# Antibody variants against the putative carnobacteriocin-BM1 immunity protein

A helical isoleucine, approached by both antibody chains, marks this site on the putative carnobacteriocin-BM1 immunity protein from Carnobacterium. All structures and binding effects described here come from computation rather than measurement.

Target sequence: MIKDEKINKIYALVKSALDNTDVKNDKKLSLLLMRIQETSINGELFYDYKKELQPAISMYSIQHNFRVPDDLVKLLALVQTPKAWSGF

Starting antibody Fv: VH: EVQLVQSGAEVKKPGSSVKVSCKASGYTFSDLVLSWVRQAPGQGLEWMGVILPSKGNTNYAQKFQGRVTITADESTSTAYMELSSLRSEDTAVYYCARLAIEGGGTFDYWGQGTLVTVSS VL: NFMLTQPHSVSESPGKTVTISCTRSSGSIEDDSVQWYQQRPGSAPTTVIYENDERPSGVPDRFSGSIDSSSNSASLTISGLKTEDEADYYCQSSDGLPVISVFGGGTKLTVL

Predicted complex (target, then binder):
């Protein structure tokens, strides 16, 4: 996946996730998603998913009975670097 | 100082249940995730499940689904793990441990362990 | 679900360096932070490394952690081995969604 295509997918997933009321009401996660969205508008992939995104989504999951919106699952999968899935 | 103090050793018969307690102090019990981990004699660590005390939300390892119940009492800052339909292979030391989500999912504080012996 | 595989035992002489491996069976070792615990006989585990390479306060700097994406593994390295380092060592990682913790099988370190 080329850099611009990856950035566009990240932006779309973040925008869709922020339409979810429960996500929007989670202060830490929504602020982080808005920051990722702004980075994507600037054409950049500046984000450390291990230190910020994964803990925020994990905490959201725990607080919502271990349920996570599909857009956030897809976002995590997209920003991770799977050994067997190189090609993003 | 964070402390997790567990209830004493238990001897149980097959088919019965055990309930182990874990009293927390030195932090806000309701806000942080607590986990249960067991260790059979001479064997490794085995994760059993987690609870968020403020919500009562739990997630259990598939192996224990249907036999384990983890609960929390915010008024006493105490978590409980109950394991039913005990078998001899459930003989183990049972630990409670605090899960630090913002620390990479590390278990940063552990209880002293509770030996549960299941014998006929 | 994934598994974490460790050697059953390692041994080395005092003053030397030992490395304990932890290989992840599926998915990338980079996806979830790796922790390392030391367990002495009769005691609860204690953290010696978290977030791949961070040391808690009070853990000597001769303990270090690393990950290697090409072998899909993490390593605990103990230099300047002391007899007090003789213990069982466990790696652990969390599956973030749902939150599931996975332990390696453990490694007995003998200091000869």
């Amino acid at each position: 996946m080329i850099k611009d295509e990856k950035i566009n997918k990240i932006y779309a997933l973040v925008k869709s996730a922020l339409d979810n009321t429960d996500v929007k009401n989670d202060k830490k996660l929504s602020l982080l998603l808005m920051r990722i969205q702004e980075t994507s508008i600037n054409g950049e992939l500046f984000y450390d998913y291990k230190k910020e995104l994964q803990p925020a989504i994990s905490m959201y999951s725990i607080q919502h009975n271990f349920r996570v919106p599909d857009d956030l699952v897809k976002l995590l999968a997209l920003v991770q670097t799977p050994k067997a899935w190189s090609g993003f | 100082e964070v402390q997790l103090v567990q209830s004493g050793a238990e001897v149980k018969k097959p088919g019965s249940s055990v309930k182990v307690s874990c009293k927390a102090s030195g932090y806000t019990f309701s806000d942080l995730v607590l986990s249960w981990v067991r260790q059979a004699p001479g064997q490794g660590l085995e994760w059993m499940g987690v609870i968020l005390p403020s919500k009562g939300n739990t997630n259990y390892a598939q192996k224990f689904q249907g036999r384990v119940t983890i609960t929390a009492d915010e008024s006493t800052s105490t978590a409980y793990m109950e394991l039913s339909s005990l078998r001899s292979e459930d003989t183990a030391v049972y630990y409670c441990a605090r899960l630090a989500i913002e620390g990479g999912g590390t278990f940063d504080y552990w209880g002293q362990g509770t030996l549960v012996t299941v014998s006929s | 679900n994934f598994m974490l595989t460790q050697p059953h035992s390692v041994s080395e002489s005092p003053g030397k360096t030992v490395t304990i491996s932890c290989t992840r069976s599926s998915g990338s070792i980079e996806d979830d932070s790796v922790q390392w615990y030391q367990q002495r006989p009769g005691s609860a585990p204690t953290t010696v490394i978290y977030e791949n390479d961070e040391r808690p306060s009070g853990v000597p700097d001769r303990f270090s952690g690393s990950i290697d994406s090409s072998s899909n593994s993490a390593s605990l390295t103990i230099s300047g081995l002391k007899t007090e380092d003789e213990a069982d060592y466990y790696c652990q990682s969390s599956d973030g969604l749902p939150v599931i913790s996975v332990f390696g099988g453990g490694t007995k370190l003998t200091v000869l």

The prefixes H: and L: mark the binder's heavy and light chains, and target residues have no prefix. Numbering is sequential along each chain. The baseline is the best design so far.

1. Before H:I101Y goes on an order sheet, is it predicted to hurt binding? Yes, binding suffers. In CDR-H3, H:I101 rests against P55, M59 and I62, a nonpolar stretch of helix. The variant has no reliable pose, but tyrosine may be too bulky or polar for this patch.

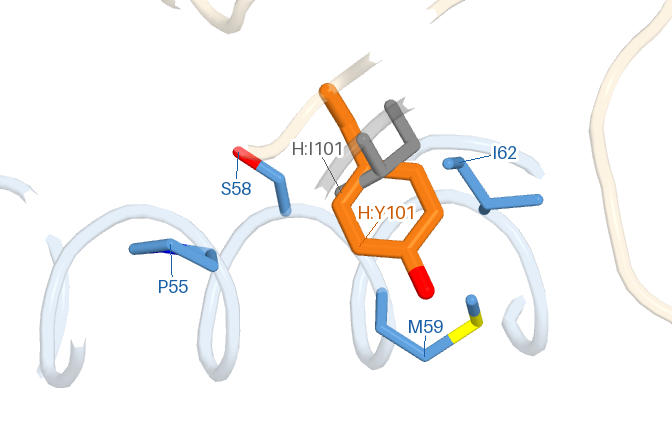
H:I101Y is shown with the old side chain gray, the new one orange, and target P55, S58, M59 and I62 blue. Dashes in these pictures mark polar contacts in a single prediction; the text counts only contacts that most of the models share.

2. How does H:L52M/H:I101V change engagement with the target? It weakens predicted engagement. In the baseline, H:L52 of CDR-H2 lies against I62 and Q63, sharing I62 with H:I101. Both replacements remain hydrophobic, so shape may matter, although the variant cannot be placed confidently and neither mutation is isolated.

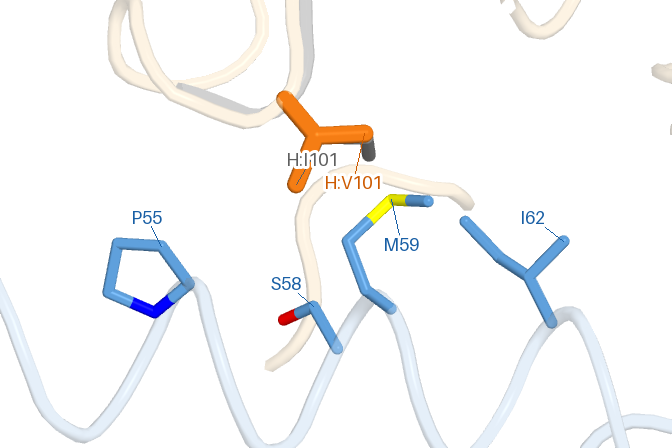
H:I101V is shown with target P55, S58, M59 and I62.

3. Is it true that H:T58M impairs recognition? No, modelled recognition stays steady, and the baseline is kept. Threonine and methionine alike only graze F66 from this CDR-H2 position, which suggests a peripheral role.

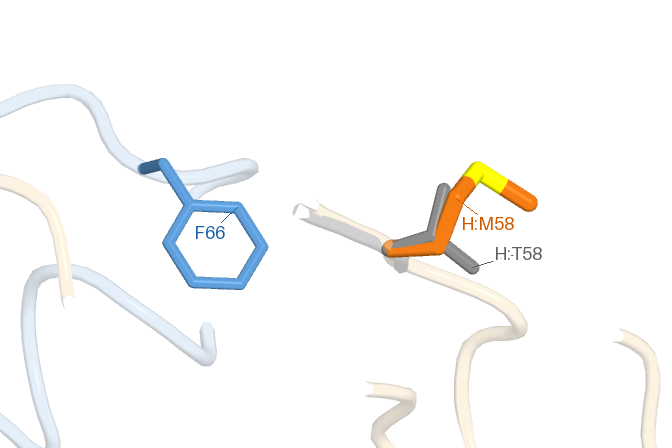
H:T58M is shown with target F66.

4. Is H:L52N/L:L97F enhancing, neutral or detrimental for affinity? It is predicted to be detrimental. Asparagine replaces the leucine against I62 and Q63, while phenylalanine replaces the CDR-L3 leucine nestled among I57, V68 and L76. Added polarity or added bulk could be responsible, but no dependable pose emerges to distinguish them.

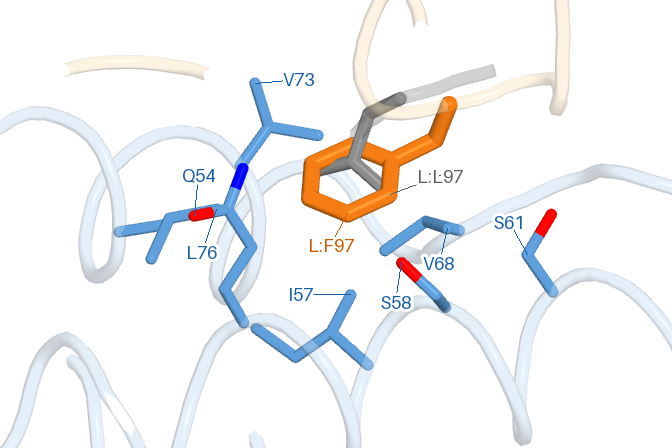
L:L97F is shown with target residues including I57, V68, V73 and L76.

5. Does H:L52N/H:N57T outperform the baseline? No, its computed binding is far worse. H:N57 in CDR-H2 normally hydrogen-bonds to the I62 backbone and leans on N65. Changing it along with H:L52 may undermine both bonding and packing around I62, although the variant's placement is uncertain.

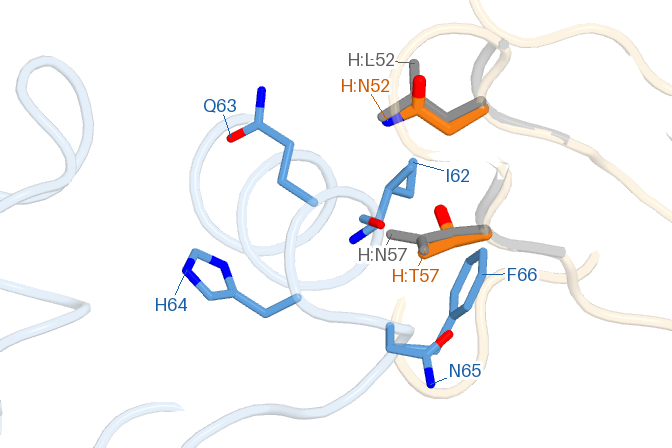
H:L52N/H:N57T is laid onto the earlier design's pose beside target I62, Q63, H64, N65 and F66.

6. Does binding drop with L:S33Y/L:G96T? No, predicted binding climbs, and this design becomes the baseline. In CDR-L1, L:Y33 lies against K50, where serine had no lasting contact. In CDR-L3, glycine only brushed Q54 and S58, whereas L:T96 packs against I57, S58 and L76. Nearby, L:L97 gains V73 and L:V99 gains S58. Both larger side chains plausibly fill unused space, but their contributions cannot be separated.

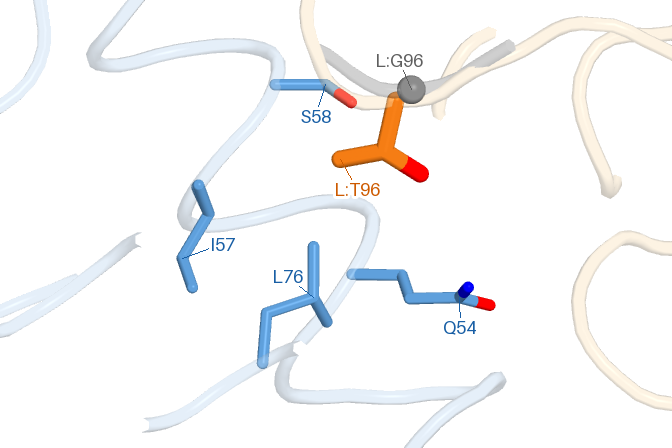
L:G96T is shown with target Q54, I57, S58 and L76.

7. Would ordering H:T58K/L:D32L mean giving up binding? No, the prediction is essentially neutral, so the baseline stands. H:K58 skims N65 and F66 as threonine did. In CDR-L1, L:L32 exchanges a marginal Q54 contact for a backbone hydrogen bond with K50. H:K55 also gains packing and a hydrogen bond at Q63, yet these additions bring no clear advantage.

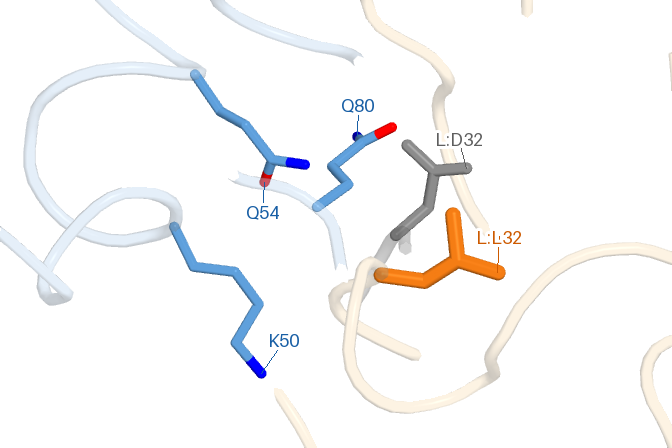
L:D32L is shown with target K50, Q54 and Q80.

8. What does H:I101R do to engagement? It greatly weakens modelled engagement. Isoleucine covers P55, S58, M59 and I62, while arginine finds no stable contact. Neighbouring H:E102 also loses its salt bridge with K28. A long, charged side chain appears poorly suited to this largely nonpolar patch.

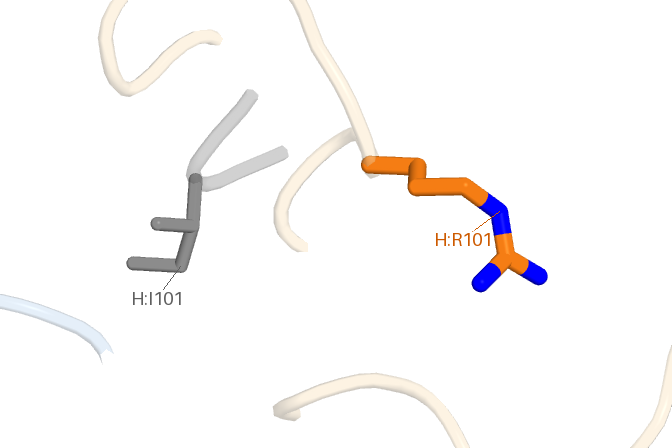
H:I101R is shown with the old binder laid onto the new pose and no target residue close enough to draw.

9. True or false: does H:I101R/L:L97N impair recognition? True, predicted recognition is severely impaired. The pair replaces the isoleucine on the helix and the leucine against I57, V68, V73 and L76, and no trustworthy pose results. Because H:I101R alone is already very damaging, the cost of L:L97N remains unknown.

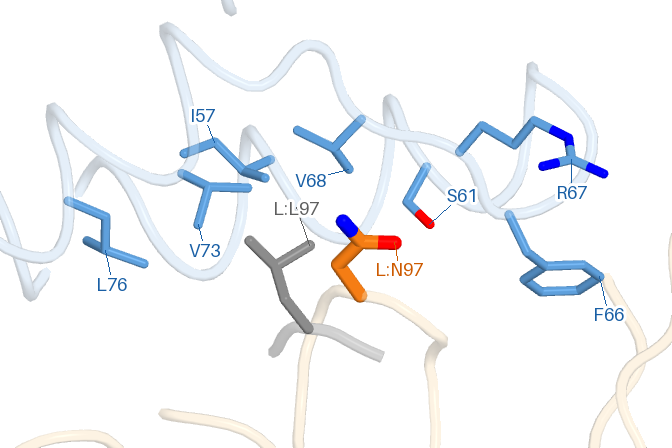
L:L97N is shown with target residues including I57, V68, V73 and L76.

10. How should the effect of H:L52Y/L:L97I on affinity be classified? It is detrimental in the model. H:Y52 keeps I62 and Q63 and adds M59, while L:I97 retains I57, V68, V73 and L76. The contacts do not explain the decline.

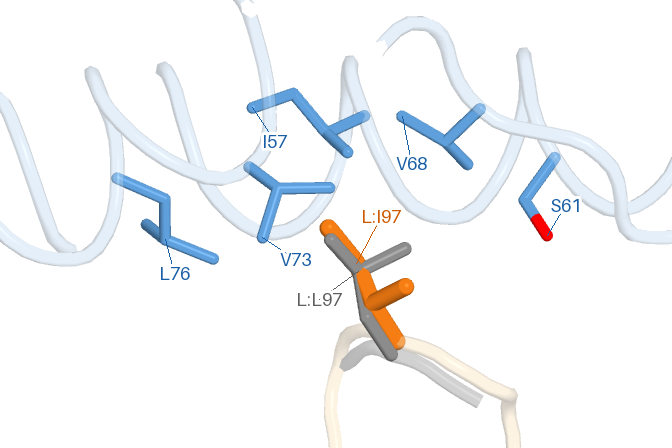
L:L97I is shown with target I57, S61, V68, V73 and L76.

11. Is L:S94D expected to bind better than the baseline? No, it underperforms. Neither residue makes a sustained target contact from this CDR-L3 position. L:Y33 gains K51, but L:T96 loses its packing against S58 and L:L97 loses L76. The added charge may act indirectly by unsettling the loop.

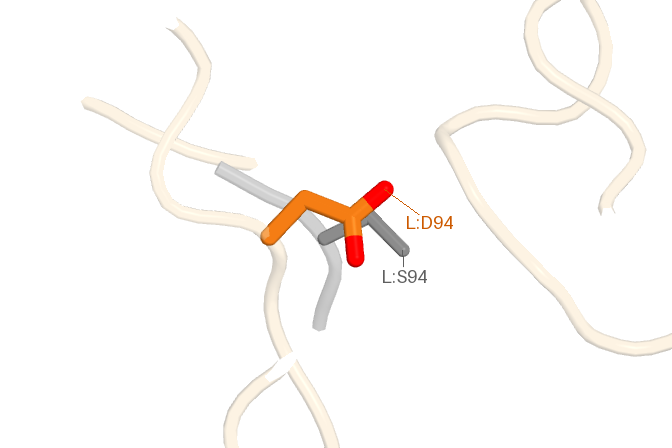
L:S94D is shown with no target residue near enough to draw.

12. Does L:P98T make binding fall? No, computed binding rises, and the mutation joins the baseline. Proline has no persistent contact here in CDR-L3, and threonine only grazes F66. Elsewhere, H:V50 and H:N57 gain packing against I62, and L:T96 gains a backbone hydrogen bond with S58. In exchange, H:I101 loses I62, L:L97 loses I57 and L:V99 loses S58. Removing proline's backbone constraint may let the interface settle differently.

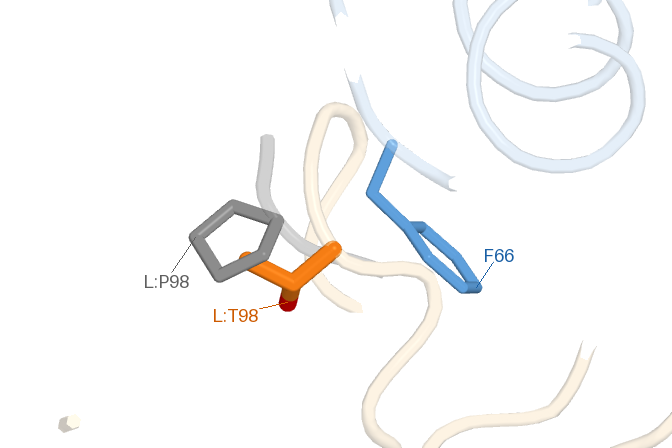
L:P98T is shown with target F66.

13. If L:D31L/L:E51Q is ordered, should weaker binding be expected? No, it is predicted to be about neutral and is not carried forward. In CDR-L1, L:L31 keeps the backbone hydrogen bond with Q54 and the packing against Q80, but loses the bond with Q80. In CDR-L2, L:Q51 reduces a salt bridge with K51 to a glancing contact. L:E30 gains packing against P82, which may offset these losses.

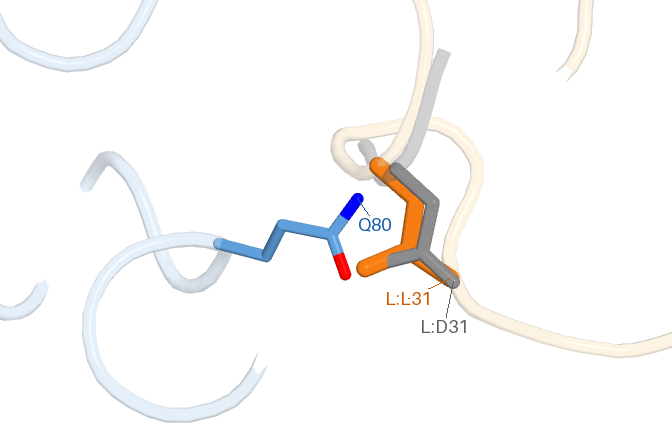
L:D31L is shown with target Q80.

14. How does engagement respond to H:L52E/L:T96L? It weakens sharply in the prediction. L:L96 keeps Q54 packing and the backbone bond with S58, but loses threonine's Q54 hydrogen bond and its contacts with I57 and L76. H:E52 still meets I62 and Q63, placing a charge beside a nonpolar side chain. Among other shifts, H:V50 moves from I62 to F66, H:I101 regains I62, and H:N57 loses its I62 packing and its bond to the Q63 backbone. Either mutation could drive the decline.

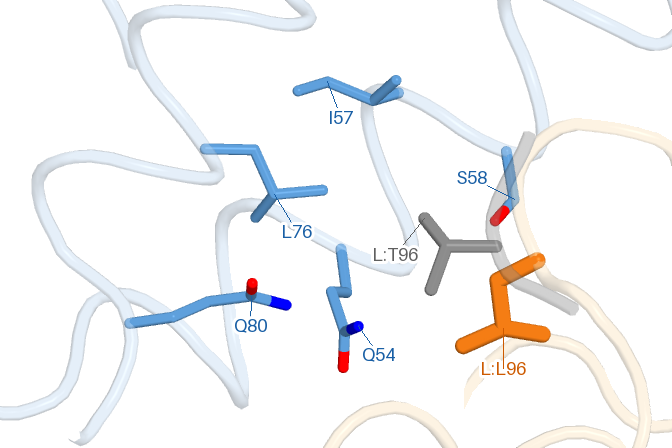
L:T96L is shown with target Q54, I57, S58, L76 and Q80.

15. Is it fair to say that L:D32N/L:S94L outperforms the baseline? Yes, it has better predicted binding and becomes the new baseline. L:N32 brushes K50 and Q54, where aspartate brushed Q54 and Q80, and L:L94 just reaches S58. L:Y33 gains K51 and L:V99 regains S58, although L:T96 loses its Q54 hydrogen bond. Leucine may support CDR-L3 better than serine or aspartate does, but its effect is not isolated.

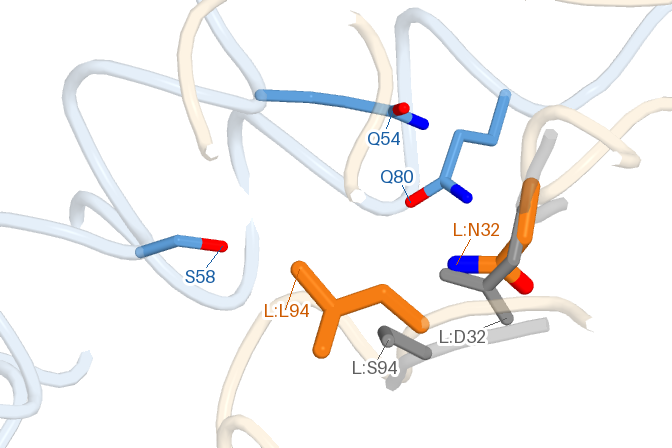
L:D32N/L:S94L is shown with target Q54, S58 and Q80.

16. Does binding decline with H:G103R? No, modelled binding holds steady, and the baseline is unchanged. Neither glycine nor arginine contacts the target consistently from this CDR-H3 position, which may explain why arginine is tolerated here but not in place of H:I101.

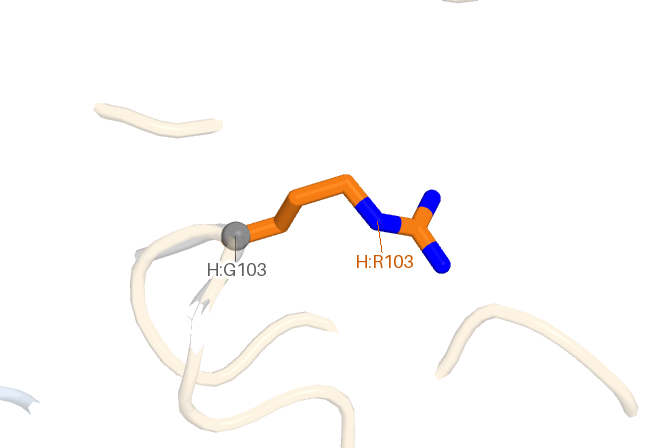
H:G103R is shown with no target residue close enough to draw.

The best overall is design 15, which carries L:D32N/L:S33Y/L:S94L/L:G96T/L:P98T. Its predicted binding is far better than that of the start, and its interface is modelled with confidence.

Final sequence: VH: EVQLVQSGAEVKKPGSSVKVSCKASGYTFSDLVLSWVRQAPGQGLEWMGVILPSKGNTNYAQKFQGRVTITADESTSTAYMELSSLRSEDTAVYYCARLAIEGGGTFDYWGQGTLVTVSS VL: NFMLTQPHSVSESPGKTVTISCTRSSGSIEDNYVQWYQQRPGSAPTTVIYENDERPSGVPDRFSGSIDSSSNSASLTISGLKTEDEADYYCQSLDTLTVISVFGGGTKLTVL

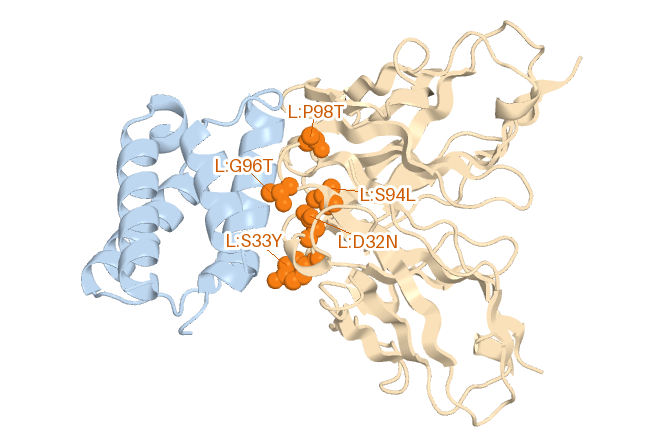
The final complex shows the target in pale blue, the binder in pale orange, and side chains that differ from the start as orange spheres.

The predictions favor aliphatic side chains along the target's helical face: H:V33, H:V50 and H:L52 around I62, H:I101 over P55, S58 and M59, and L:L97 against V68, V73 and L76. L:V99 and H:N59 cover F66. Polar contacts complete the interface, with H:N57 bonding to the I62 and Q63 backbones, CDR-L1 making backbone bonds with K50, Q54 and Q80, and acidic H:E102 and L:E51 pairing with K28 and K51, respectively. The K51 salt bridge appears dispensable.

In the light chain, the models prefer L:T98 to proline. They also favor aromatic L:Y33 with compact L:T96, and neutral L:N32 with hydrophobic L:L94, each supported only as a pair. They argue against tyrosine or arginine in place of H:I101 and against L:S94D. Every design that replaces H:L52, H:N57, L:T96 or L:L97 is also predicted to bind worse, though each carries a second mutation that may share the blame.